# A nanobody against PhiRv1 phage protein

Our target is PhiRv1 phage protein, from Mycobacteriaceae.

Target sequence: MSRAIKARGRLGNAARNSPDQVDDRRRDLIEAKAADYIEKVLAQRPPLTDEQRNRLAELLRPVRKGGA

Starting nanobody, numbered sequentially rather than by an antibody scheme: QVQLQESGGGLVQPGGSLRLSCTASESISSFYLIGWYRQISGKERELVARIGNASGSTDYSDSVKGRFTITRDNTKNTVYLQMNSLKRGDTAVYYCNATIYLGGALVDIWGQGTQVTVSS

Folding the sequences together gives this model.
């Protein structure tokens, strides 16, 4: 069962039974969908190069602003 | 850190069977992909079998399809490669591999390798 299917089920349960958790379960679903897609991408042939993986990983890193 | 340990290699006659095990130092449920590669002497490392952690989709090289089966056991943090109908051409060092997100990067983790020798 995909990560997104499991997360969608938990979101539905929260909507019915734990409304204060709904936003957390929505964020979980967003993450789960991304993880499912990342798994699919990583399984492709030919595989991504290390540089391509690095560029994609950089998209998710928090951006720091320099103090100066 | 994530470590992978292979076991189960050895010497076997053609037509024989072996089961390789790969045990992770952390839960394998969090990995993206986990599987087996091999290096035949004088050749580059090649994919043997791989499983998508959530999808359960398997991918086998054509040379092993129908003879090898990859499975996982979450309760033991272990992935197995069942190798049946072994041929001399299967002689290689077999490596466990996992693809994970670690330290802000997508990385491959490799085991140390286990030797499989198919000889009469």
């Amino acid at each position: 069962m995909s990560r997104a299917i499991k997360a969608r089920g938990r979101l539905g349960n929260a909507a019915r039974n734990s409304p204060d958790q709904v936003d957390d379960r929505r964020r979980d679903l967003i993450e789960a969908k991304a993880a499912d897609y990342i798994e699919k991408v990583l399984a492709q042939r030919p595989p991504l190069t290390d540089e391509q993986r690095n560029r994609l990983a950089e998209l998710l890193r928090p951006v720091r602003k320099g103090g100066a | 850190q994530v470590q992978l340990q292979e076991s189960g290699g050895g010497l076997v006659q053609p037509g024989g069977s072996l089961r390789l095990s790969c045990t992770a130092s952390e839960s394998i449920s969090s990995f993206y992909l986990i599987g087996w590669y091999r290096q035949i002497s004088g050749k580059e490392r090649e994919l043997v079998a791989r499983i998508g952690n959530a999808s359960g989709s398997t991918d086998y090289s054509d040379s092993v399809k129908g003879r090898f089966t990859i499975t996982r056991d979450n309760t033991k943090n272990t992935v197995y490669l069942q190798m049946n109908s072994l041929k001399r051409g299967d002689t290689a060092v077999y490596y466990c591999n996992a693809t994970i997100y670690l330290g802000g990067a997508l990385v491959d983790i490799w085991g140390q390798g286990t030797q499989v020798t198919v000889s009469s």

Every structure and binding change we discuss is a computed prediction, not a laboratory measurement.

## 1. Asp59Thr

We begin in the binder's CDR2, where Asp59 forms a salt bridge with target Arg45. Once Asp59Thr is in the sequence, predicted affinity is lower, so the starting sequence remains our working design. The mutant has no reliable pose. Threonine is uncharged, and losing the salt bridge is the likely cost.

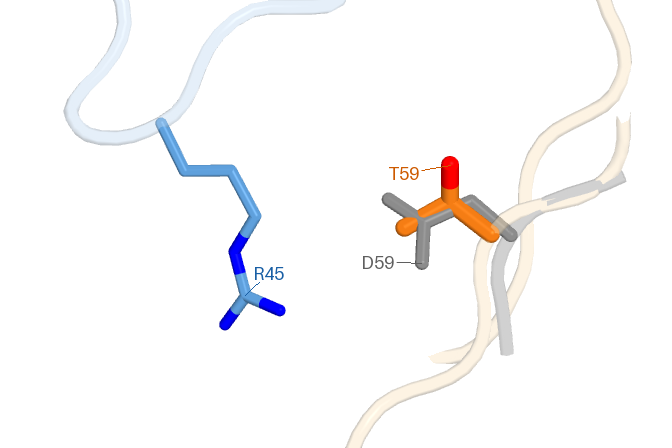
Asp59Thr beside target Arg45, with the old side chain gray, the new one orange and target residues blue. Each close-up shows one of several predicted models, with close polar atoms joined by dashes; the discussion ignores those that don't recur across predictions.

## 2. Ala54Pro + Ser55Met + Gly104Ala

In CDR2, Ala54 rests against target Arg3, and both it and Ser55 hydrogen-bond to target Glu39. Gly104, in CDR3, grazes target Ala57 and Arg61. If you make these swaps, predicted binding drops sharply, and we discard them. The model cannot place this mutant with confidence. Proline lacks a backbone NH and methionine lacks serine's hydroxyl, so the hold on Glu39 may suffer, though no swap is isolated.

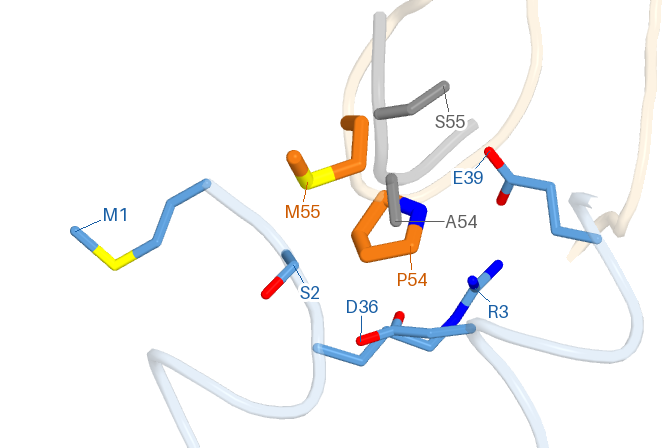
Ala54Pro and Ser55Met, overlaid on the earlier pose near target Arg3, Asp36 and Glu39.

## 3. Arg50Lys + Ala54Pro + Gly104Tyr

Now we combine swaps at 54 and 104 with one at CDR2's Arg50, which hydrogen-bonds to the backbone of target Ala43 and lies near the like-charged target Arg45. Per the model, this trio probably impairs recognition severely, so we leave it. Again the pose is uncertain. Proline is a recurring suspect, but either companion could also be responsible.

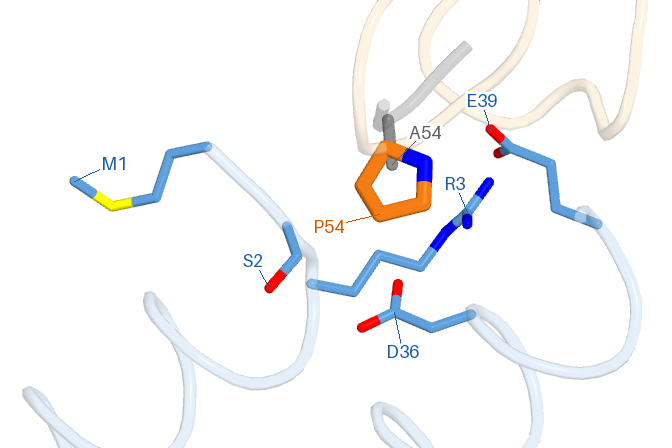
Ala54Pro, overlaid on the earlier pose near target Arg3, Asp36 and Glu39.

## 4. Thr99Val

Thr99, in CDR3, only brushes target Leu42 and Arg53. With Thr99Val in place, affinity is expected to be about the same, and we keep threonine. Valine makes the same faint contacts, while binder Tyr101 picks up packing against target Leu60. Trading a hydroxyl for a methyl probably adds too little reach to matter.

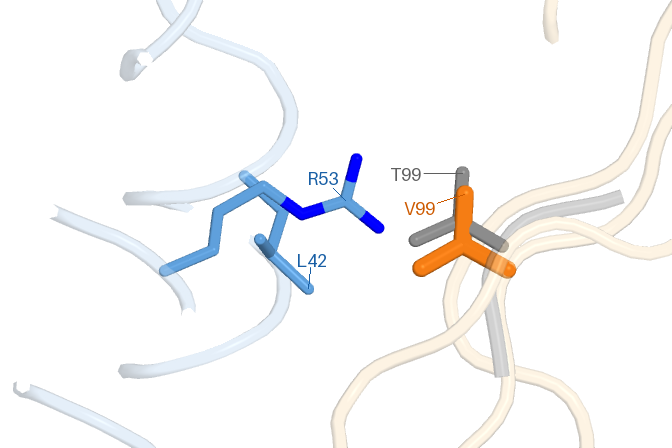
Thr99Val beside target Leu42 and Arg53.

## 5. Tyr32Arg + Arg50Ser + Gly104Asn

Look next at CDR1, where Tyr32 lies against target Ala35, Ile38, Glu39 and Leu42 on a helix. We change it along with Arg50, the partner of target Ala43, and the lightly engaged Gly104. Make these swaps and computed binding falls steeply, so the working design stands. No convincing pose emerges. Losing the ring's packing and the bond to Ala43 could both contribute.

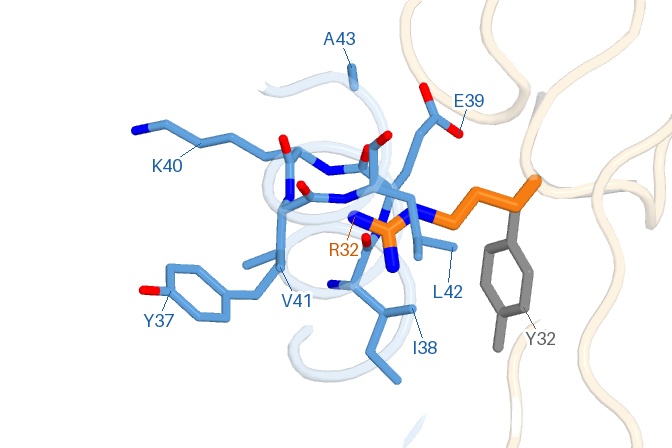
Tyr32Arg, overlaid on the earlier pose along the target stretch from Tyr37 to Ala43.

## 6. Ser30Arg + Asn53Met + Ala54Ser

Ser30, in CDR1, has no lasting target contact. CDR2's Asn53 and Ala54 bond to target Glu39 through their backbones, and Ala54 also leans on target Arg3. According to the model, these swaps probably enhance recognition, and this becomes our working design.

Arg30 finds no steady partner, and Met53 keeps the backbone bond. Ser54 preserves alanine's contacts and adds hydrogen bonds to target Asp36 and the backbone of Arg3. Binder Leu106 also gains a backbone hydrogen bond to target Arg53. The small hydroxyl at 54 is an attractive explanation, but we never see it tested alone.

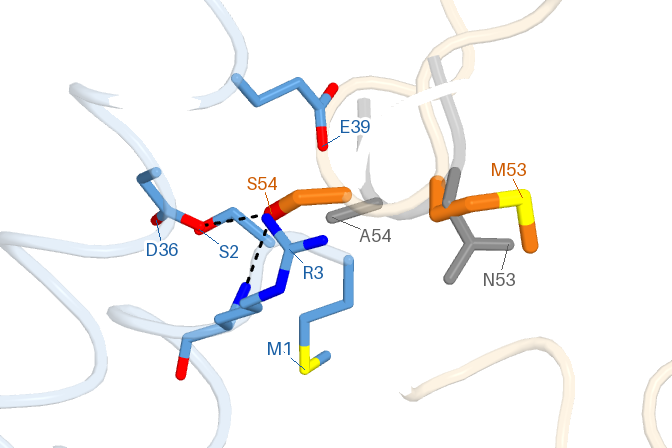
Ala54Ser and Asn53Met near target Arg3, Asp36 and Glu39.

## 7. Ser29Gly + Tyr32Ala + Gly103His

Here we change Ser29, which skims target Arg3, the helix-facing Tyr32, and CDR3's Gly103, which has no consistent contact. Once these swaps are in, predicted affinity is much lower, and we drop them. The pose is unreliable. Alanine cannot cover the surface a ring does, making position 32 the leading suspect, though unproven.

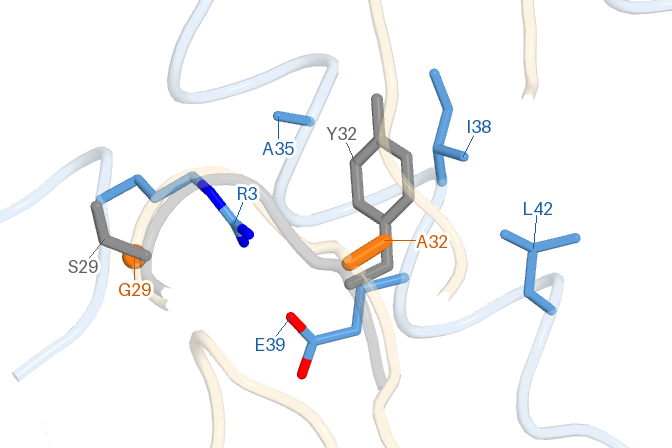
Tyr32Ala and Ser29Gly near target Arg3, Ala35, Ile38, Glu39 and Leu42.

## 8. Tyr32Leu + Gly52Ser + Ser54Thr

Besides Tyr32 on the target helix, this mutant alters CDR2's Gly52, just touching target Glu39, and Ser54, bonded to target Arg3, Asp36 and Glu39. If you make all three swaps, modelled binding goes far down, so none is kept. We get no trustworthy pose. Leucine lacks a flat ring, and the added bulk may crowd CDR2, but we cannot separate these effects.

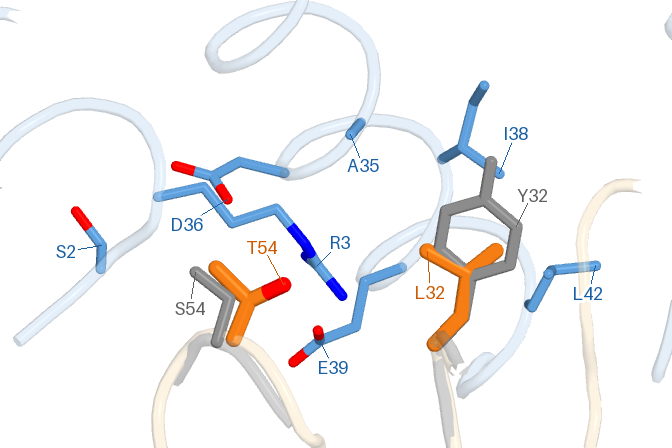
Tyr32Leu and Ser54Thr, overlaid on the earlier pose near target Arg3, Asp36, Glu39 and Leu42.

## 9. Thr99Ile

We return to binder Thr99 and its faint contacts with target Leu42 and Arg53. Per the model, Thr99Ile probably improves recognition, and we carry it forward. Isoleucine now packs against Arg53. Remember that arginine has a hydrocarbon stem beneath its charged tip. Isoleucine, one carbon longer than valine, plausibly reaches it where valine falls short.

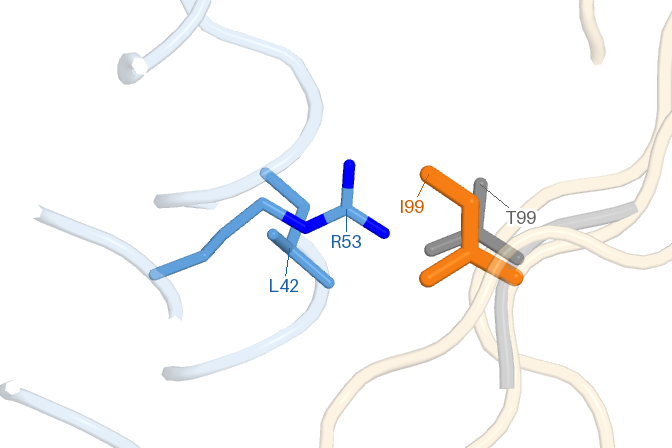
Thr99Ile beside target Leu42 and Arg53.

## 10. Ala105Lys

Ala105, in CDR3, makes glancing contact with target Ala57. With Ala105Lys in the sequence, predicted affinity is essentially unchanged, so alanine stays. Lysine grazes target Asn54 and Ala57 without forming a salt bridge. This position probably sits at the rim, with room for a long side chain but little to reward it.

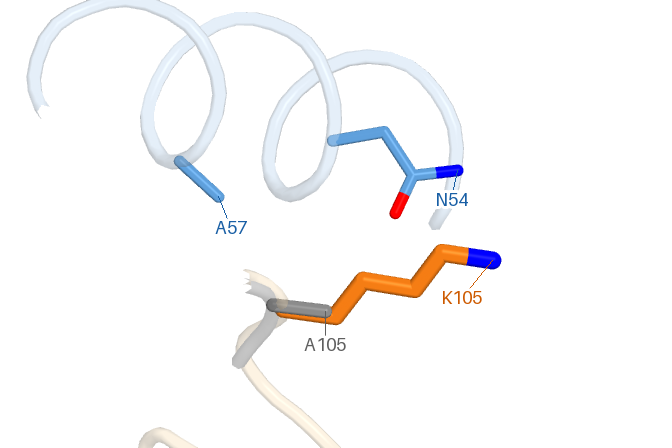
Ala105Lys beside target Asn54 and Ala57.

## 11. Gly104Tyr

Next door, binder Gly104 has only light contact with target Ala57 and Arg61. Make Gly104Tyr by itself and predicted binding plunges, so we keep glycine. No dependable pose remains, and the old contacts don't explain so large a loss. The loop may need glycine's flexibility or small size. This swap could also account for much of mutant 3's result.

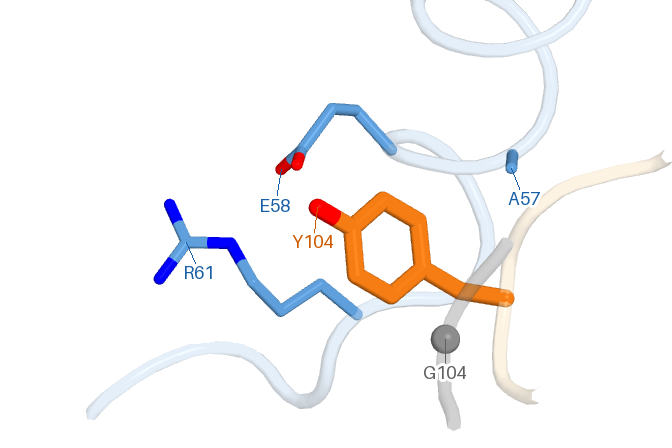
Gly104Tyr near target Ala57, Glu58 and Arg61.

## 12. Tyr32Phe + Leu33Tyr + Asp108Glu

Tyr32 covers the target helix, and its neighbor Leu33 packs against target Glu39, Leu42 and Ala43. In CDR3, Asp108 forms a salt bridge with target Arg53. The model says these swaps probably damage recognition badly, and we pass on them. Without a credible pose, we can only speculate: tyrosine may be too large at 33, or glutamate may misplace the charge.

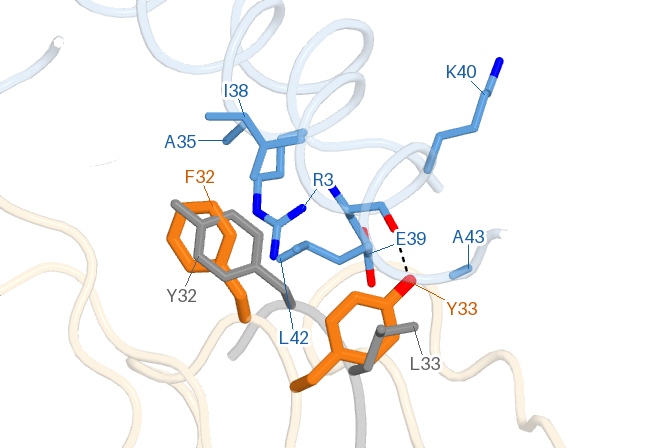
Tyr32Phe and Leu33Tyr near target Ile38, Glu39, Leu42 and Ala43.

## 13. Tyr32Arg

Now we change only binder Tyr32, with its footprint on target Ala35, Ile38, Glu39 and Leu42. Once arginine is there, expected affinity is far lower, and tyrosine stays. The model finds no secure pose. You might imagine arginine pairing with Glu39, but this largely nonpolar patch appears to suit a ring much better than a flexible, charged chain.

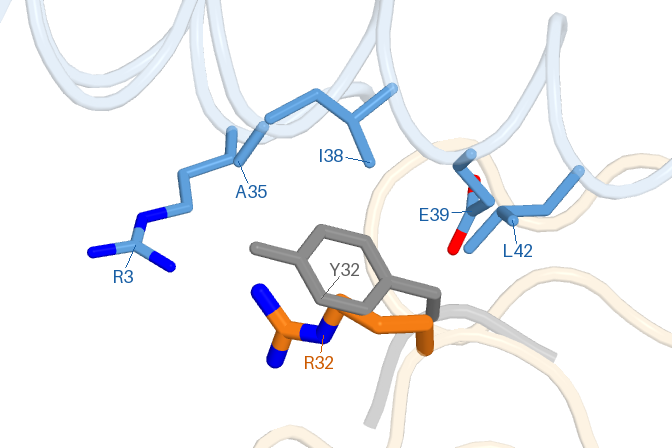
Tyr32Arg near target Ala35, Ile38, Glu39 and Leu42.

## 14. Tyr32Trp + Met53Asn + Ser54His

This mutant changes Tyr32 on the target helix, Met53 with its backbone bond to target Glu39, and Ser54, which links target Arg3, Asp36 and Glu39. If you make these swaps, computed binding drops a long way, and we set them aside.

Trp32 covers the same patch and Asn53 keeps the backbone bond. His54 bonds to Arg3 and Glu39 and packs against target Ala35, but misses Asp36. Binder Arg50 gains packing on target Ala43, while binder Phe31 and Leu106 lose their backbone bonds to target Arg3 and Arg53, respectively. The larger rings may be nudging the loops out of position.

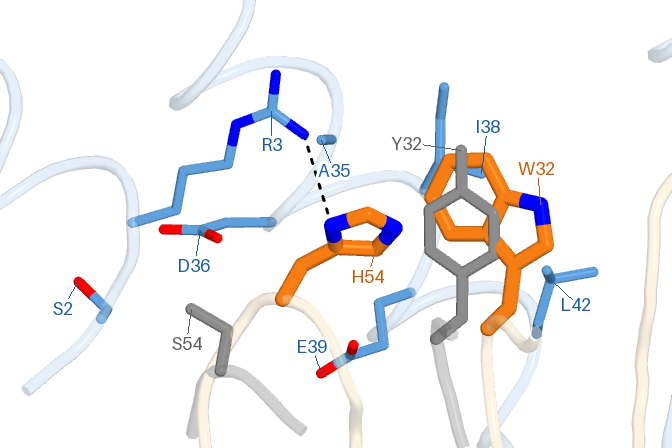
Ser54His and Tyr32Trp near target Arg3, Ala35, Asp36, Glu39 and Leu42.

## 15. Tyr101Val

Back in CDR3, Tyr101 rests on target Ala57. Per the model, Tyr101Val probably weakens recognition, so we retain tyrosine. Valine has no steady target contact, and binder Ile99 loses its packing against target Arg53, although binder Arg50 gains some on target Ala43. The ring may both reach the target and support its own loop.

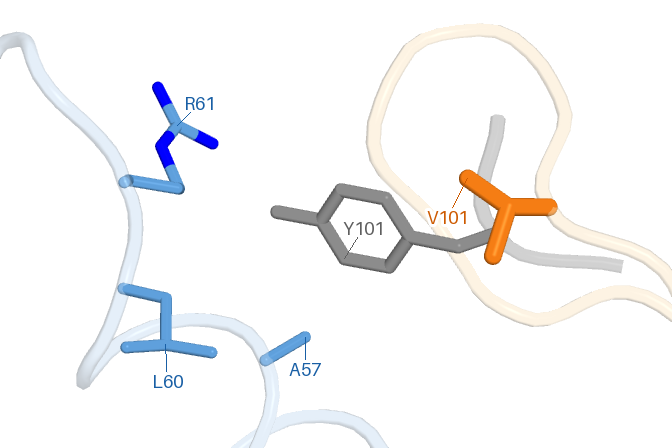
Tyr101Val near target Ala57, Leu60 and Arg61.

## 16. Tyr101Phe

Take that same Tyr101, against target Ala57, and remove only its hydroxyl. With Tyr101Phe in place, predicted affinity is about the same, and the working design is unchanged. Phenylalanine touches Ala57 more lightly, binder Arg50 packs on target Ala43, and binder Asp108 comes near the like-charged target Asp50. Compared with valine, this suggests the ring matters more than the hydroxyl.

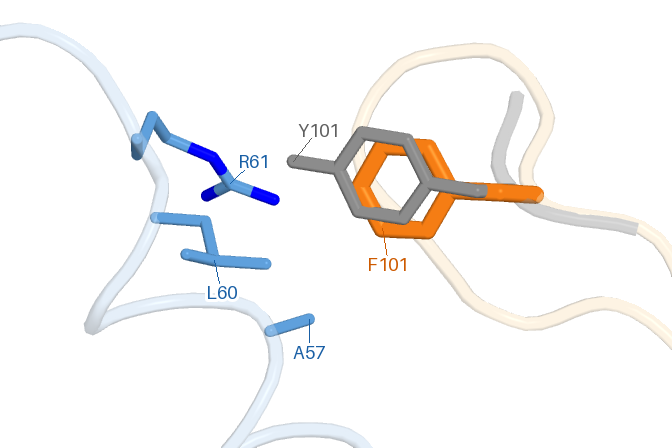
Tyr101Phe near target Ala57, Leu60 and Arg61.

## 17. Tyr32Phe + Met53Ile + Val107Thr

We revisit Tyr32 on the target helix and Met53 beside target Glu39, adding CDR3's Val107, which brushes target Arg53. If you make these swaps, predicted binding goes up, and this becomes the working design.

Each new residue keeps its predecessor's contacts, and binder Arg50 gains packing on target Ala43. That contact also appears in mutants that fail to improve, so the contacts don't explain the gain. Still, position 32 evidently can do without its hydroxyl, which shifts suspicion in mutant 12 toward Leu33Tyr or Asp108Glu.

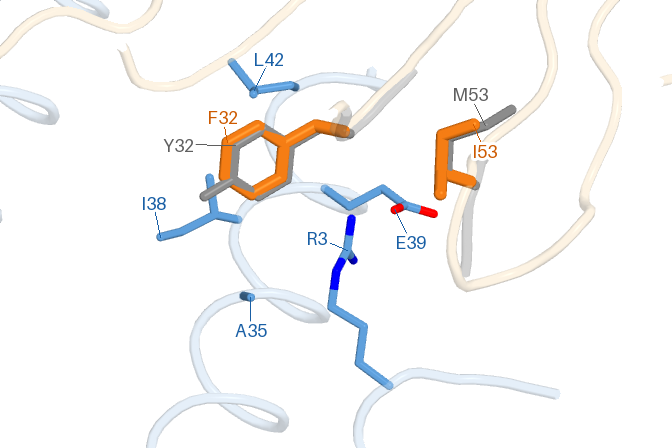
Tyr32Phe and Met53Ile near target Ala35, Ile38, Glu39 and Leu42.

## 18. Ser54Trp + Gly104Gln + Asp108Ser

Here we alter Ser54, bonded to target Arg3, Asp36 and Glu39, Gly104, grazing target Ala57 and Arg61, and Asp108, paired with target Arg53. Per the model, these swaps probably impair recognition greatly, and we do not keep them.

Trp54 packs against target Ser2, Arg3 and Lys6 and keeps the backbone bond to Glu39, while Gln104 packs against and hydrogen-bonds to Arg61. But serine's bonds to Arg3 and Asp36 disappear, the salt bridge is gone, and binder Leu106 loses its packing on target Leu42 and Leu56. The new peripheral contacts apparently cannot repay those central losses.

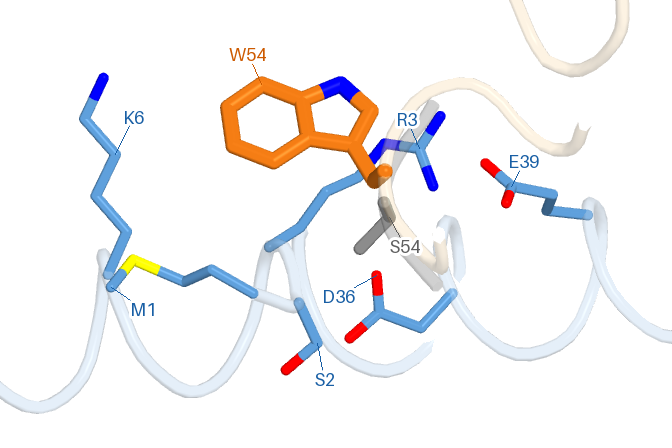
Ser54Trp near target Ser2, Arg3, Lys6, Asp36 and Glu39.

## What this target wants

Our best design is mutant 17, carrying Ser30Arg + Tyr32Phe + Asn53Ile + Ala54Ser + Thr99Ile + Val107Thr relative to the start. It is predicted to bind far better than the starting nanobody, with moderate confidence in the interface.

Final sequence: QVQLQESGGGLVQPGGSLRLSCTASESISRFFLIGWYRQISGKERELVARIGISSGSTDYSDSVKGRFTITRDNTKNTVYLQMNSLKRGDTAVYYCNAIIYLGGALTDIWGQGTQVTVSS

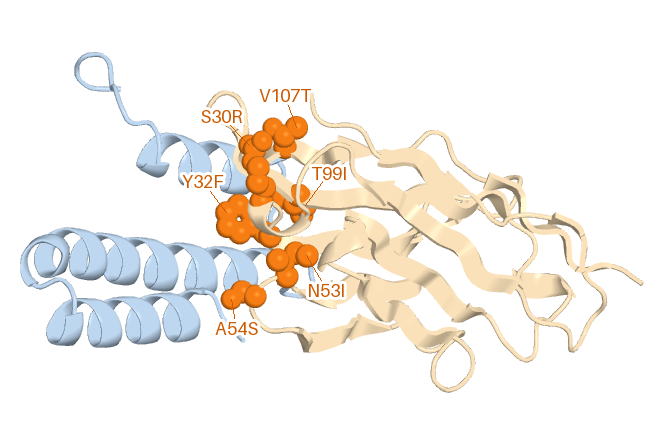
The final complex, with the target pale blue, the binder pale orange and the side chains that differ from the start as orange spheres.

So what do the predictions favor? First, nonpolar cover for the target helices: phenylalanine or tyrosine at binder position 32, with Leu33 and Leu106 joining it around target Leu42. They also favor isoleucine at 99 against target Arg53, and an aromatic ring at 101.

Second, they favor small polar residues in CDR2. Serines at 54 and 55 help hold target Glu39, with Ser54 also reaching target Arg3 and Asp36. Position 53 bonds through its backbone and accepts a hydrophobic side chain, while binder Arg50 holds target Ala43.

Third, they favor acids facing the target's arginines: Asp59 for Arg45 and, on less direct evidence, Asp108 for Arg53.

The predictions argue against arginine at binder position 32, threonine at 59, valine at 101 and tyrosine at 104. More tentatively, since these swaps come only in combinations, avoid proline or bulky rings at 54, and leave 104 as glycine.